# Tuning an antibody Fv against a SnoaL-like protein

The target is a bacterial SnoaL-like domain-containing protein, possibly represented here by a single domain.

Target sequence: MDVRATIDTYLRAWMQQDPDLIVTIFTDDATYHERVLQEPIRTRAGIRDYWRTKVVEGQADIDARLLNLYTATDGTTVIAEWEATFDDRVQGQRKRMREVAILEFAGEQIASLREYWASDVIG

The binder is an antibody Fv with heavy (HC) and light (LC) chains, each numbered sequentially.

Starting sequence: VH: QVQLVQSGAEVKKPGASVKVSCKASGYTFTEYAIHWVRQAPGQGLEWMGRIFILSGVAKYAPRLQDRVTMTRDTSTSTVYMELSSLRSEDTAVYYCARMTAFGRAYWGQGTTVTVSS VL: DVVMTQSPLSLPVTLGQPASISCKSSQSLLGPKVPLQLNWFQQRPGQSPRRLIYWASKRVSGVPDRFSGSGSGTDFTLKISRVEAEDVGVYYCMQDLYLPYTFGQGTRLEIK

This is the structural model for those sequences.
């Protein structure tokens, strides 16, 4: 299992704003917790639709870089930390972000993603 | 205050390459992309591409992607645009710009590149 | 590529009179829940371009209120309510919703 390649694809899909690429790294029935205290986005179709609105339409000039990658002792849970800057087209703000994602893998695909993030307005 | 200062004018022969620099100051260099836009004499503006400073990843206009390379040097807060296999239609003023989807855009002063035999 | 078409390409105007520039996109720039990604730039003689308007109608800070933008979908307009000598230059619309970003051909504003 090459979890680094999967994370690199995530960041590349984000910077390319590509909702068709992003769904290839998720399982069919994956859950995507953009806000962990709310209902997740479910399934590849749901993730594609979420990304089309949030990423493709709602963001621009997305620059992202992996900072740290850890594998849990269960061998299938991965923790990734990354940073990003982007234009938020909805709010009219340039933002910087630091994020930790907890990813549960089924094979080489993500079955569950939970995001924990902080952001600042920079411009 | 945000400032972008470009390298000086260049005269090149067809088939050569040109590398234009753009030095940024007055803001955190890694937080914004730099775009390149060119303008042929008496013509309009053409977006050439952009480079992300944090990751170093660039995206190019499809018409130019086989001839253009954009790079950055974070230690000097400088971006570079290199255009290869120059043709007479590449004669233009080349601008770098810090440009988000909204608000003020910041432009370099422009670099004239003349391609002639 | 999204083609941006401006009219007129040449616009002679008497000082103090209004001016109007049209920009049409080959594809709709309308998206749900996002501002229109249509910009107007001014390029004075011998100068770098500067953004006047973003989101079709929002003025950049410091741009005089005689400049206004309007429109939606594929049809956009820049208006100058009262042309001043400093307004001489070329005006470009630009879309930044789809890559590659594309500009209109430009409208040259002159004082007659």
């Amino acid at each position: 299992m090459d979890v680094r390649a999967t994370i690199d694809t995530y960041l590349r899909a984000w910077m390319q704003q590509d909702p068709d690429l992003i769904v290839t790294i998720f399982t069919d029935d994956a859950t995507y917790h953009e806000r962990v205290l709310q209902e997740p986005i479910r399934t590849r179709a749901g993730i594609r639709d979420y990304w089309r609105t949030k990423v493709v339409e709602g963001q621009a000039d997305i620059d992202a870089r992996l900072l740290n990658l850890y594998t849990a002792t269960d061998g299938t849970t991965v923790i990734a930390e990354w940073e990003a800057t982007f234009d938020d087209r909805v709010q009219g703000q340039r933002k910087r972000m630091r994020e930790v994602a907890i990813l549960e893998f089924a094979g080489e695909q993500i079955a569950s993603l939970r995001e924990y993030w902080a952001s600042d307005v920079i411009g | 205050q945000v400032q972008l200062v470009q390298s000086g004018a260049e005269v090149k022969k067809p088939g050569a390459s040109v590398k234009v620099s753009c030095k940024a100051s007055g803001y955190t260099f890694t937080e914004y992309a730099i775009h390149w836009v060119r303008q042929a004499p008496g013509q309009g503006l053409e977006w050439m591409g952009r480079i992300f400073i944090l990751s170093g990843v660039a995206k190019y206009a499809p018409r130019l992607q086989d001839r253009v390379t954009m790079t950055r040097d974070t230690s000097t807060s400088t971006v570079y645009m290199e255009l290869s296999s120059l043709r007479s239609e590449d004669t233009a003023v080349y601008y770098c710009a810090r440009m988000t989807a909204f608000g003020r855009a910041y432009w370099g002063q422009g670099t004239t590149v003349t391609v002639s035999s | 590529d999204v083609v941006m078409t401006q009219s007129p390409l040449s616009l002679p105007v008497t000082l103090g009179q209004p001016a109007s520039i049209s920009c049409k996109s080959s594809q709709s720039l309308l998206g749900p829940k996002v501002p229109l990604q249509l910009n107007w730039f001014q390029q004075r003689p011998g100068q770098s371009p500067r953004r006047l308007i973003y989101w079709a109608s929002k003025r950049v800070s410091g741009v005089p209120d005689r400049f206004s933008g309007s429109g939606s979908g594929t049809d956009f307009t820049l208006k100058i309510s009262r042309v001043e000598a400093e307004d001489v230059g070329v005006y470009y619309c630009m879309q930044d919703l789809y890559l590659p970003y594309t500009f209109g051909q430009g409208t040259r504003l002159e004082i007659k």

The site spans helices, strands and loops. It offers acidic Glu57, Asp61, Asp63 and Asp87, basic Arg65, Arg89, Arg94 and Arg96, and hydrophobic Met15. Binder residues below carry HC or LC, and other numbered residues belong to the target. All structures are predicted, and the binding outcomes are computed from them rather than measured.

## 1. HC S55Y

Q: Judge the HC S55Y variant: does predicted binding drop?

A: Yes, it drops sharply. HC Ser55, in CDR-H2, hydrogen-bonds to Asp63 through both backbone and side chain. Tyrosine may be hard to accommodate in this version of the loop, but the variant yields no reliable complex to inspect.

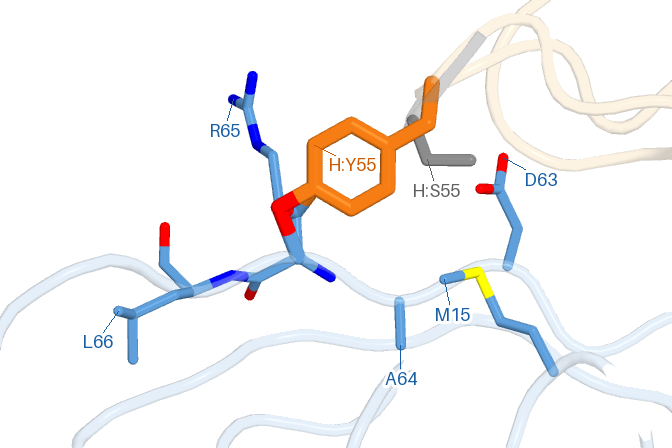
HC S55Y is shown with the old side chain gray, the new one orange, and target residues including Met15 and Asp63 blue. Here and below, any dashes link polar atoms that lie close in one sampled model; the text counts only contacts that most of the models share.

## 2. HC A33R

Q: Should we expect HC A33R to keep, gain or lose binding?

A: It is likely to lose a great deal. HC Ala33, in CDR-H1, only grazes Asp61 and Arg94. With arginine, the Fv cannot be placed with confidence. Crowding plausibly outweighs any attraction to the aspartate.

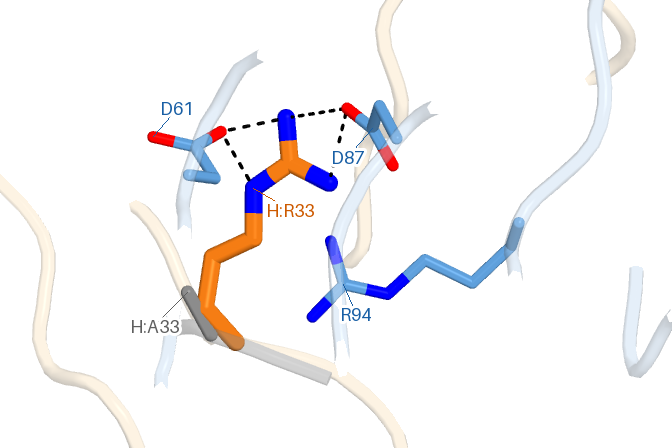
HC A33R is shown with target Asp61, Asp87 and Arg94.

## 3. HC S55L + HC F102L + LC P32A

Q: How would you characterise the effect of HC S55L + HC F102L + LC P32A?

A: Unfavourable: predicted binding suffers badly. In the parent sequence, HC Ser55 bonds to Asp63, HC Phe102 in CDR-H3 lies against Asp87, Gly92, Gln93 and Arg94, and LC Pro32 meets Glu57. The mutations remove a hydroxyl and two rings together, and with no dependable structure, the blame cannot be divided.

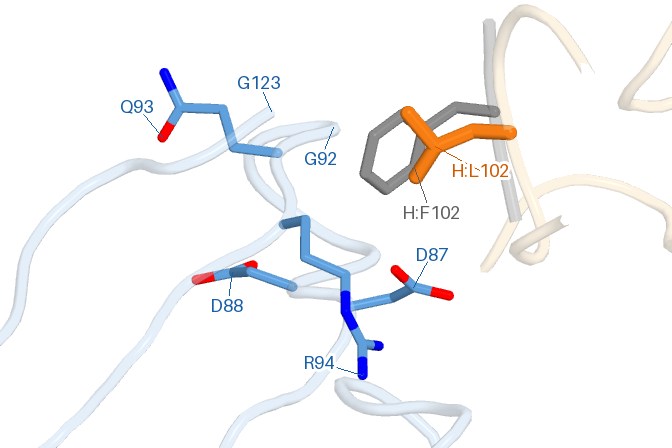
HC F102L is shown with target Asp87, Gly92, Gln93 and Arg94.

## 4. HC Y32Q + HC L54R + HC F102S

Q: Think about HC Y32Q + HC L54R + HC F102S. Is it worth it?

A: Probably not; binding is predicted to fall steeply. HC Tyr32 and HC Phe102 both rest on Arg94, while HC Leu54 covers Asp63, Arg65 and Glu83. Replacing all three with polar side chains may strip away packing, though the variant's own contacts are too uncertain to read.

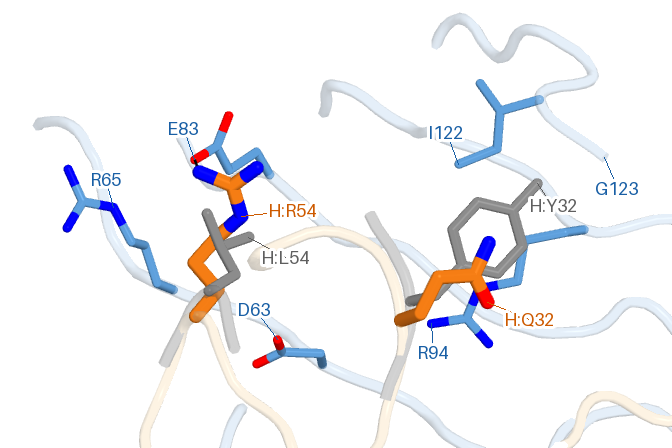
HC L54R and HC Y32Q are shown with target Asp63, Arg65, Glu83, Arg94 and Ile122.

## 5. HC L54R + HC T100Y + HC A101V

Q: Is HC L54R + HC T100Y + HC A101V expected to bind worse?

A: Yes, far worse in the prediction, with no convincing bound arrangement. HC Thr100 and HC Ala101 sit against Asp87, where larger residues may not fit. HC Arg54 would also bring positive charge near Arg65. It appears in the previous variant too, but neither isolates its effect.

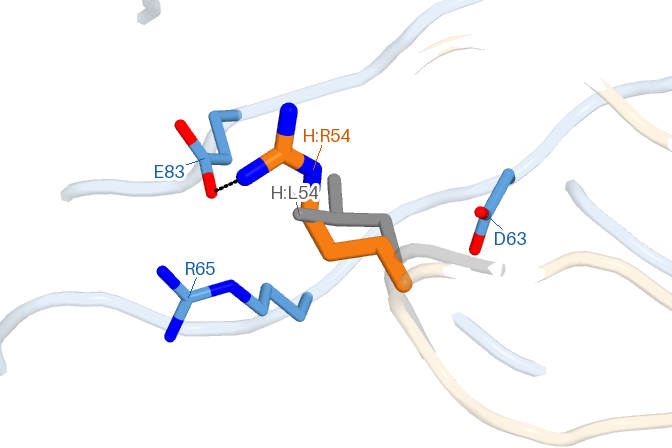
HC L54R is shown with target Asp63, Arg65 and Glu83.

## 6. LC K33M

Q: Is the LC K33M variant a stronger predicted binder?

A: No, it is expected to bind about as well. LC Lys33, in CDR-L1, only brushes Val90, and methionine brushes Val90 and Glu57. Although neighbouring LC Val34 gains contact with Arg89, the mutated position looks peripheral. The mutation is not kept.

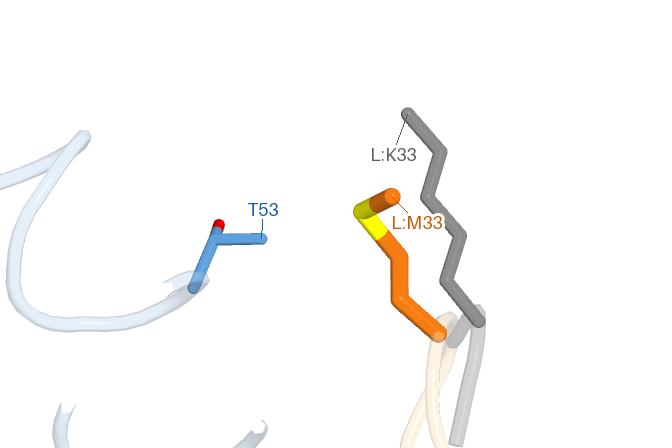
LC K33M is shown with target Thr53.

## 7. HC Y32Q

Q: Judge HC Y32Q alone: does predicted binding drop?

A: Yes, it drops. HC Tyr32 lies against Arg94 and hydrogen-bonds to the backbone of Ile122. Glutamine still meets Arg94 but loses that bond, suggesting that tyrosine's reach lets it do both jobs.

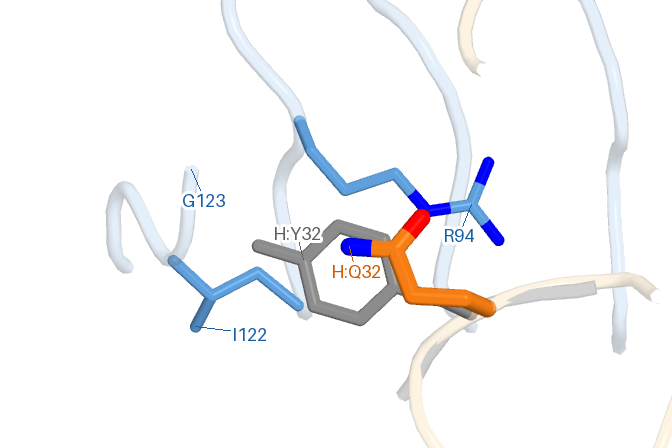
HC Y32Q is shown with target Arg94, Ile122 and Gly123.

## 8. HC A33Y

Q: Can you tell me whether HC A33Y is expected to keep, gain or lose binding?

A: It is likely to lose heavily. Where alanine makes only glancing contact, tyrosine hydrogen-bonds to Asp61 and Asp87 and presses on Asp61 and Arg94. LC Tyr101 also gains a bond to Asp61.

However, HC His35 loses its bond to Asp61, HC Ala101 its packing against Asp87, and LC Gln37 its packing against Arg89. The ring seems to make its contacts by unsettling more valuable ones.

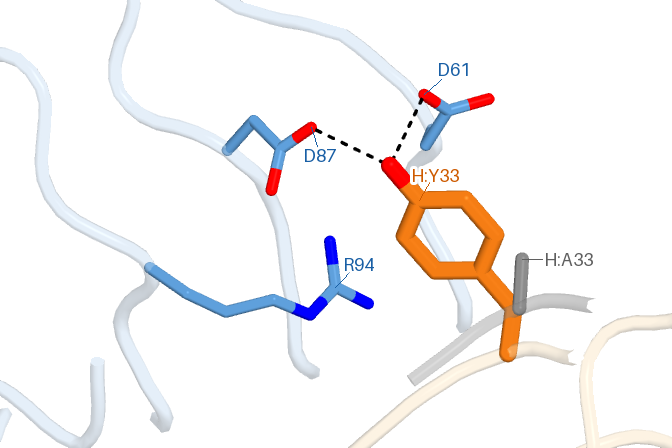
HC A33Y is shown with target Asp61, Asp87 and Arg94.

## 9. HC L54I

Q: How would you characterise the effect of HC L54I?

A: Favourable: predicted binding improves. Both isomers make a backbone hydrogen bond to Asp63 and touch Asp63, Arg65 and Glu83. Elsewhere, HC Ala33 now settles against Asp61. Branching closer to the backbone may adjust how the Fv sits, though the local contacts do not explain the gain. This variant becomes the parent sequence.

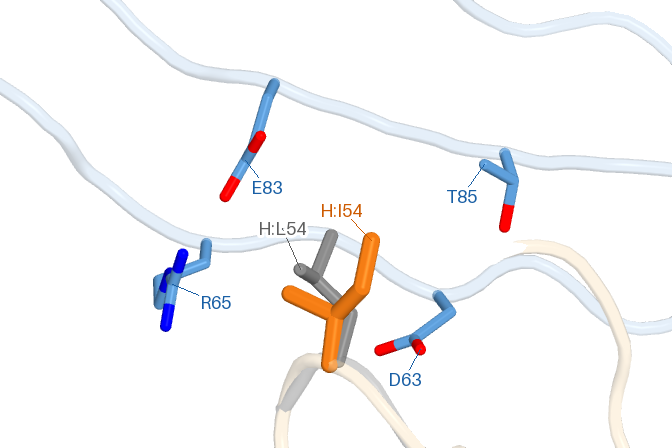
HC L54I is shown with target Asp63, Arg65, Glu83 and Thr85.

## 10. HC A101T

Q: Consider HC A101T. Is it worth making?

A: Not for binding; no change is expected. Threonine keeps the backbone bond to Asp87 and replaces alanine's packing with a side-chain hydrogen bond. Polar groups must shed water to pair, which may cancel the benefit. The parent sequence stands.

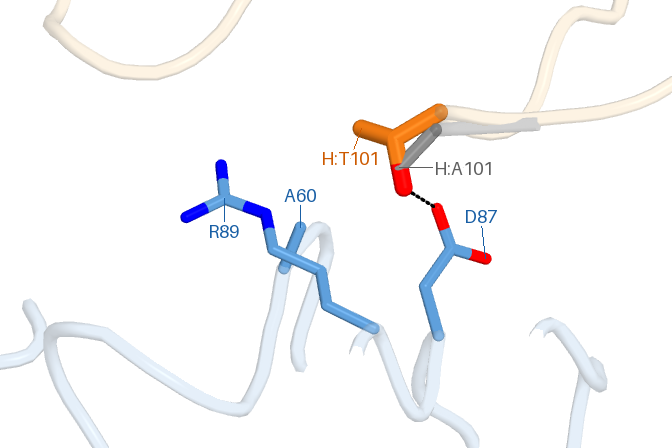
HC A101T is shown with target Ala60, Asp87 and Arg89.

## 11. HC F52L + HC I54L + HC V57L

Q: Is HC F52L + HC I54L + HC V57L expected to bind worse?

A: No, it is predicted to bind better. HC Leu52 retains phenylalanine's contacts with Met15, Asp61, Ile62 and Asp63, and HC Leu57, like valine, meets Met15. The restored HC Leu54 keeps its backbone bond to Asp63 but packs only against Arg65 and Glu83.

The leucines near Met15 may fit its flexible, nonpolar side chain more snugly, but no single mutation can be credited. All three pass into the parent sequence.

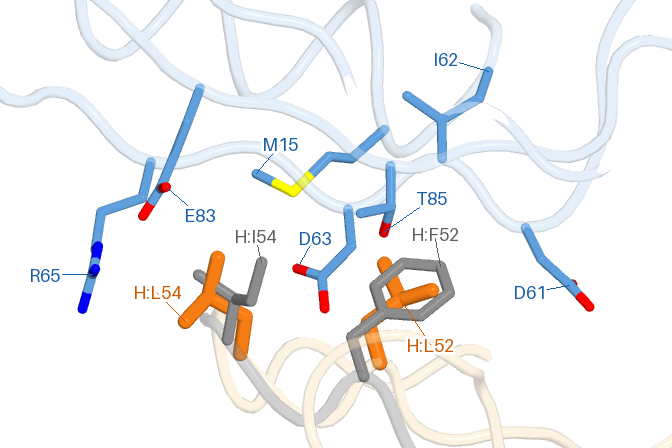
HC F52L and HC I54L are shown with target Met15, Asp61, Asp63, Arg65 and Glu83.

## 12. LC Q37E

Q: Is the LC Q37E variant a stronger predicted binder?

A: No, it is modelled as much weaker. LC Gln37 lies against Arg89, so glutamate might seem to offer a salt bridge, yet no trustworthy complex emerges. Burying another acid at this acid-rich site could be costly, but the contacts leave the cause open.

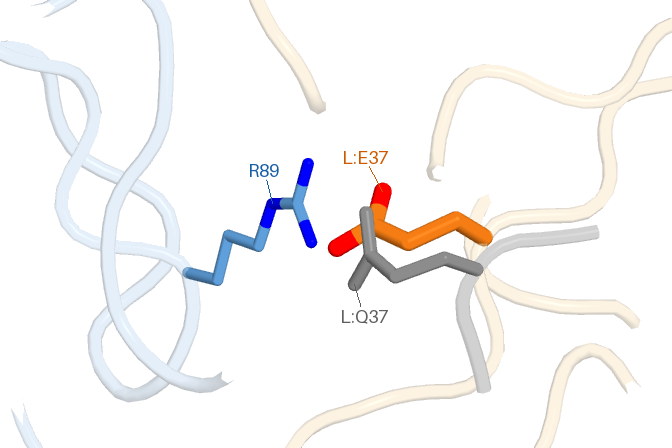
LC Q37E is shown with target Arg89.

## 13. LC G31V

Q: Judge the LC G31V variant: does predicted binding drop?

A: No, it climbs. LC Gly31 scarcely reaches Glu57, whereas valine rests against it. LC Leu97 in CDR-L3 also gains a backbone hydrogen bond to Arg89. Valine plausibly fills a gap and steadies CDR-L1. This variant becomes the parent sequence.

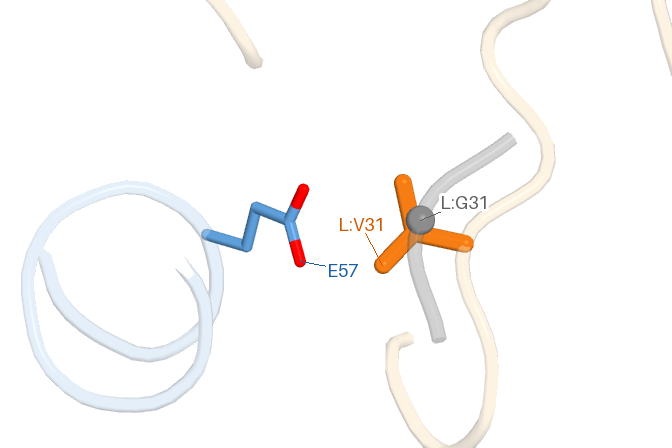
LC G31V is shown with target Glu57.

## 14. HC T30L + HC A33S + HC L54I

Q: Would you expect HC T30L + HC A33S + HC L54I to keep, gain or lose binding?

A: It is likely to keep it. HC Leu30, like threonine, only skims Asp63 and Thr85. HC Ser33 adds a hydrogen bond to Asp61 while preserving the packing there, and HC Ile54 trades packing against Glu83 for Asp63. These effects may be small or may cancel, and the parent sequence is retained.

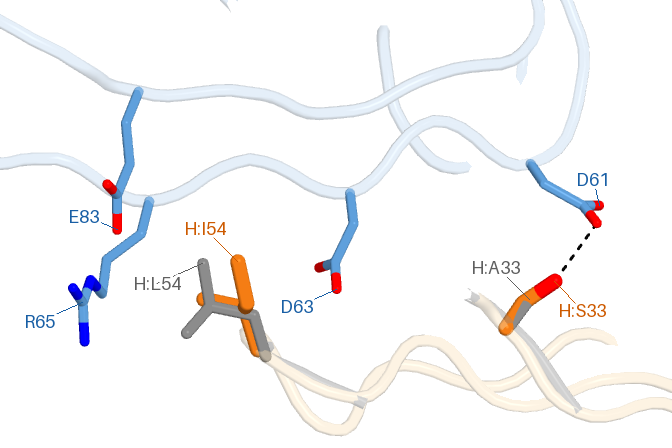
HC L54I and HC A33S are shown with target Asp61, Asp63, Arg65 and Glu83.

## 15. HC S55F

Q: How would you characterise the effect of HC S55F?

A: Neutral: predicted binding is essentially unaltered. Phenylalanine loses serine's side-chain bond to Asp63 but keeps the backbone bond and the Met15 contact that serine makes in this parent sequence.

So the earlier loss with tyrosine cannot mean that rings never fit here. Its extra hydroxyl or the different neighbouring residues may account for the contrast. Serine stays.

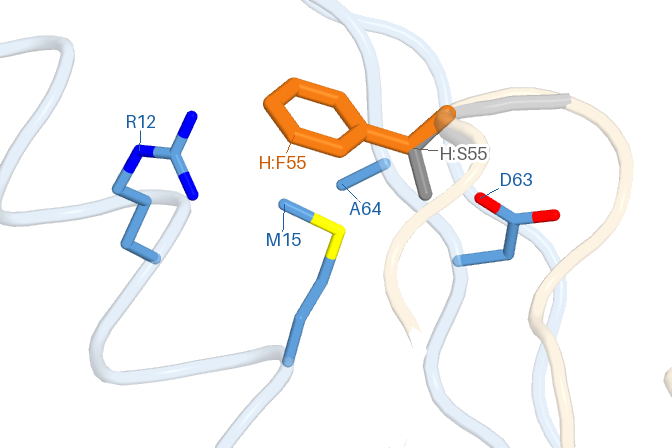
HC S55F is shown with target Arg12, Met15, Asp63 and Ala64.

## 16. HC T100Q

Q: Think about HC T100Q. Is it worth it?

A: Not for binding; little change is expected. Glutamine keeps threonine's packing against Asp87 and adds a hydrogen bond to it, while HC Phe102 loses its packing against Arg94. One change may offset the other, and the mutation is not kept.

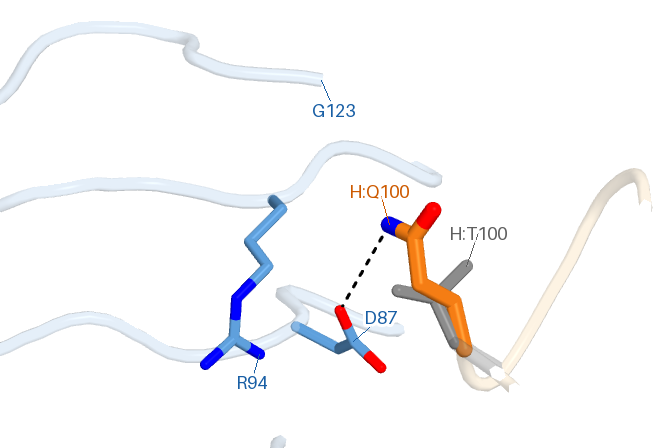
HC T100Q is shown with target Asp87, Arg94 and Gly123.

## What the target wants from a binder

The best design is variant 13, which differs from the start by HC F52L + HC V57L + LC G31V. It is predicted to bind far better than the start, with a confidently modelled interface.

Final sequence: VH: QVQLVQSGAEVKKPGASVKVSCKASGYTFTEYAIHWVRQAPGQGLEWMGRILILSGLAKYAPRLQDRVTMTRDTSTSTVYMELSSLRSEDTAVYYCARMTAFGRAYWGQGTTVTVSS VL: DVVMTQSPLSLPVTLGQPASISCKSSQSLLVPKVPLQLNWFQQRPGQSPRRLIYWASKRVSGVPDRFSGSGSGTDFTLKISRVEAEDVGVYYCMQDLYLPYTFGQGTRLEIK

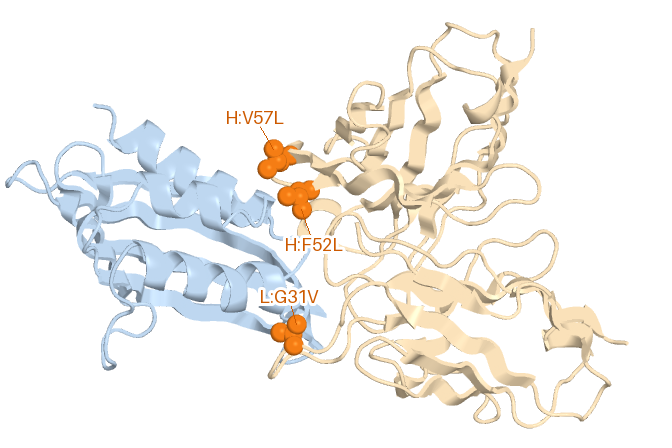
The whole final complex is shown with the target pale blue, the binder pale orange, and side chains that differ from the start as orange spheres.

The predictions favour polar partners for the target's aspartates. HC His35 and HC Arg50 engage Asp61, the backbone of HC positions 53 to 55 holds Asp63, and the backbone of HC Ala101 bonds to Asp87. Extra hydrogen bonds to Asp61 or Asp87 bring no evident gain.

Around these anchors, the favoured design places aliphatic side chains at HC 52 and HC 57 against Met15, at HC 54 against Arg65, and at LC 31 against Glu57. Aromatic HC Tyr32 and HC Phe102 meet Arg94, although only the tyrosine is tested alone. HC Glu31 pairs with Arg96, while Arg89 receives packing from neutral LC Gln37 and backbone bonds from LC Asp96 and LC Leu97.

The predictions argue against bulky residues at HC 33, glutamine at HC 32 and glutamate at LC 37. Arginine at HC 54 and smaller residues at HC 102 are suspect only from combined mutations, and a ring at HC 55 needs checking in each parent sequence.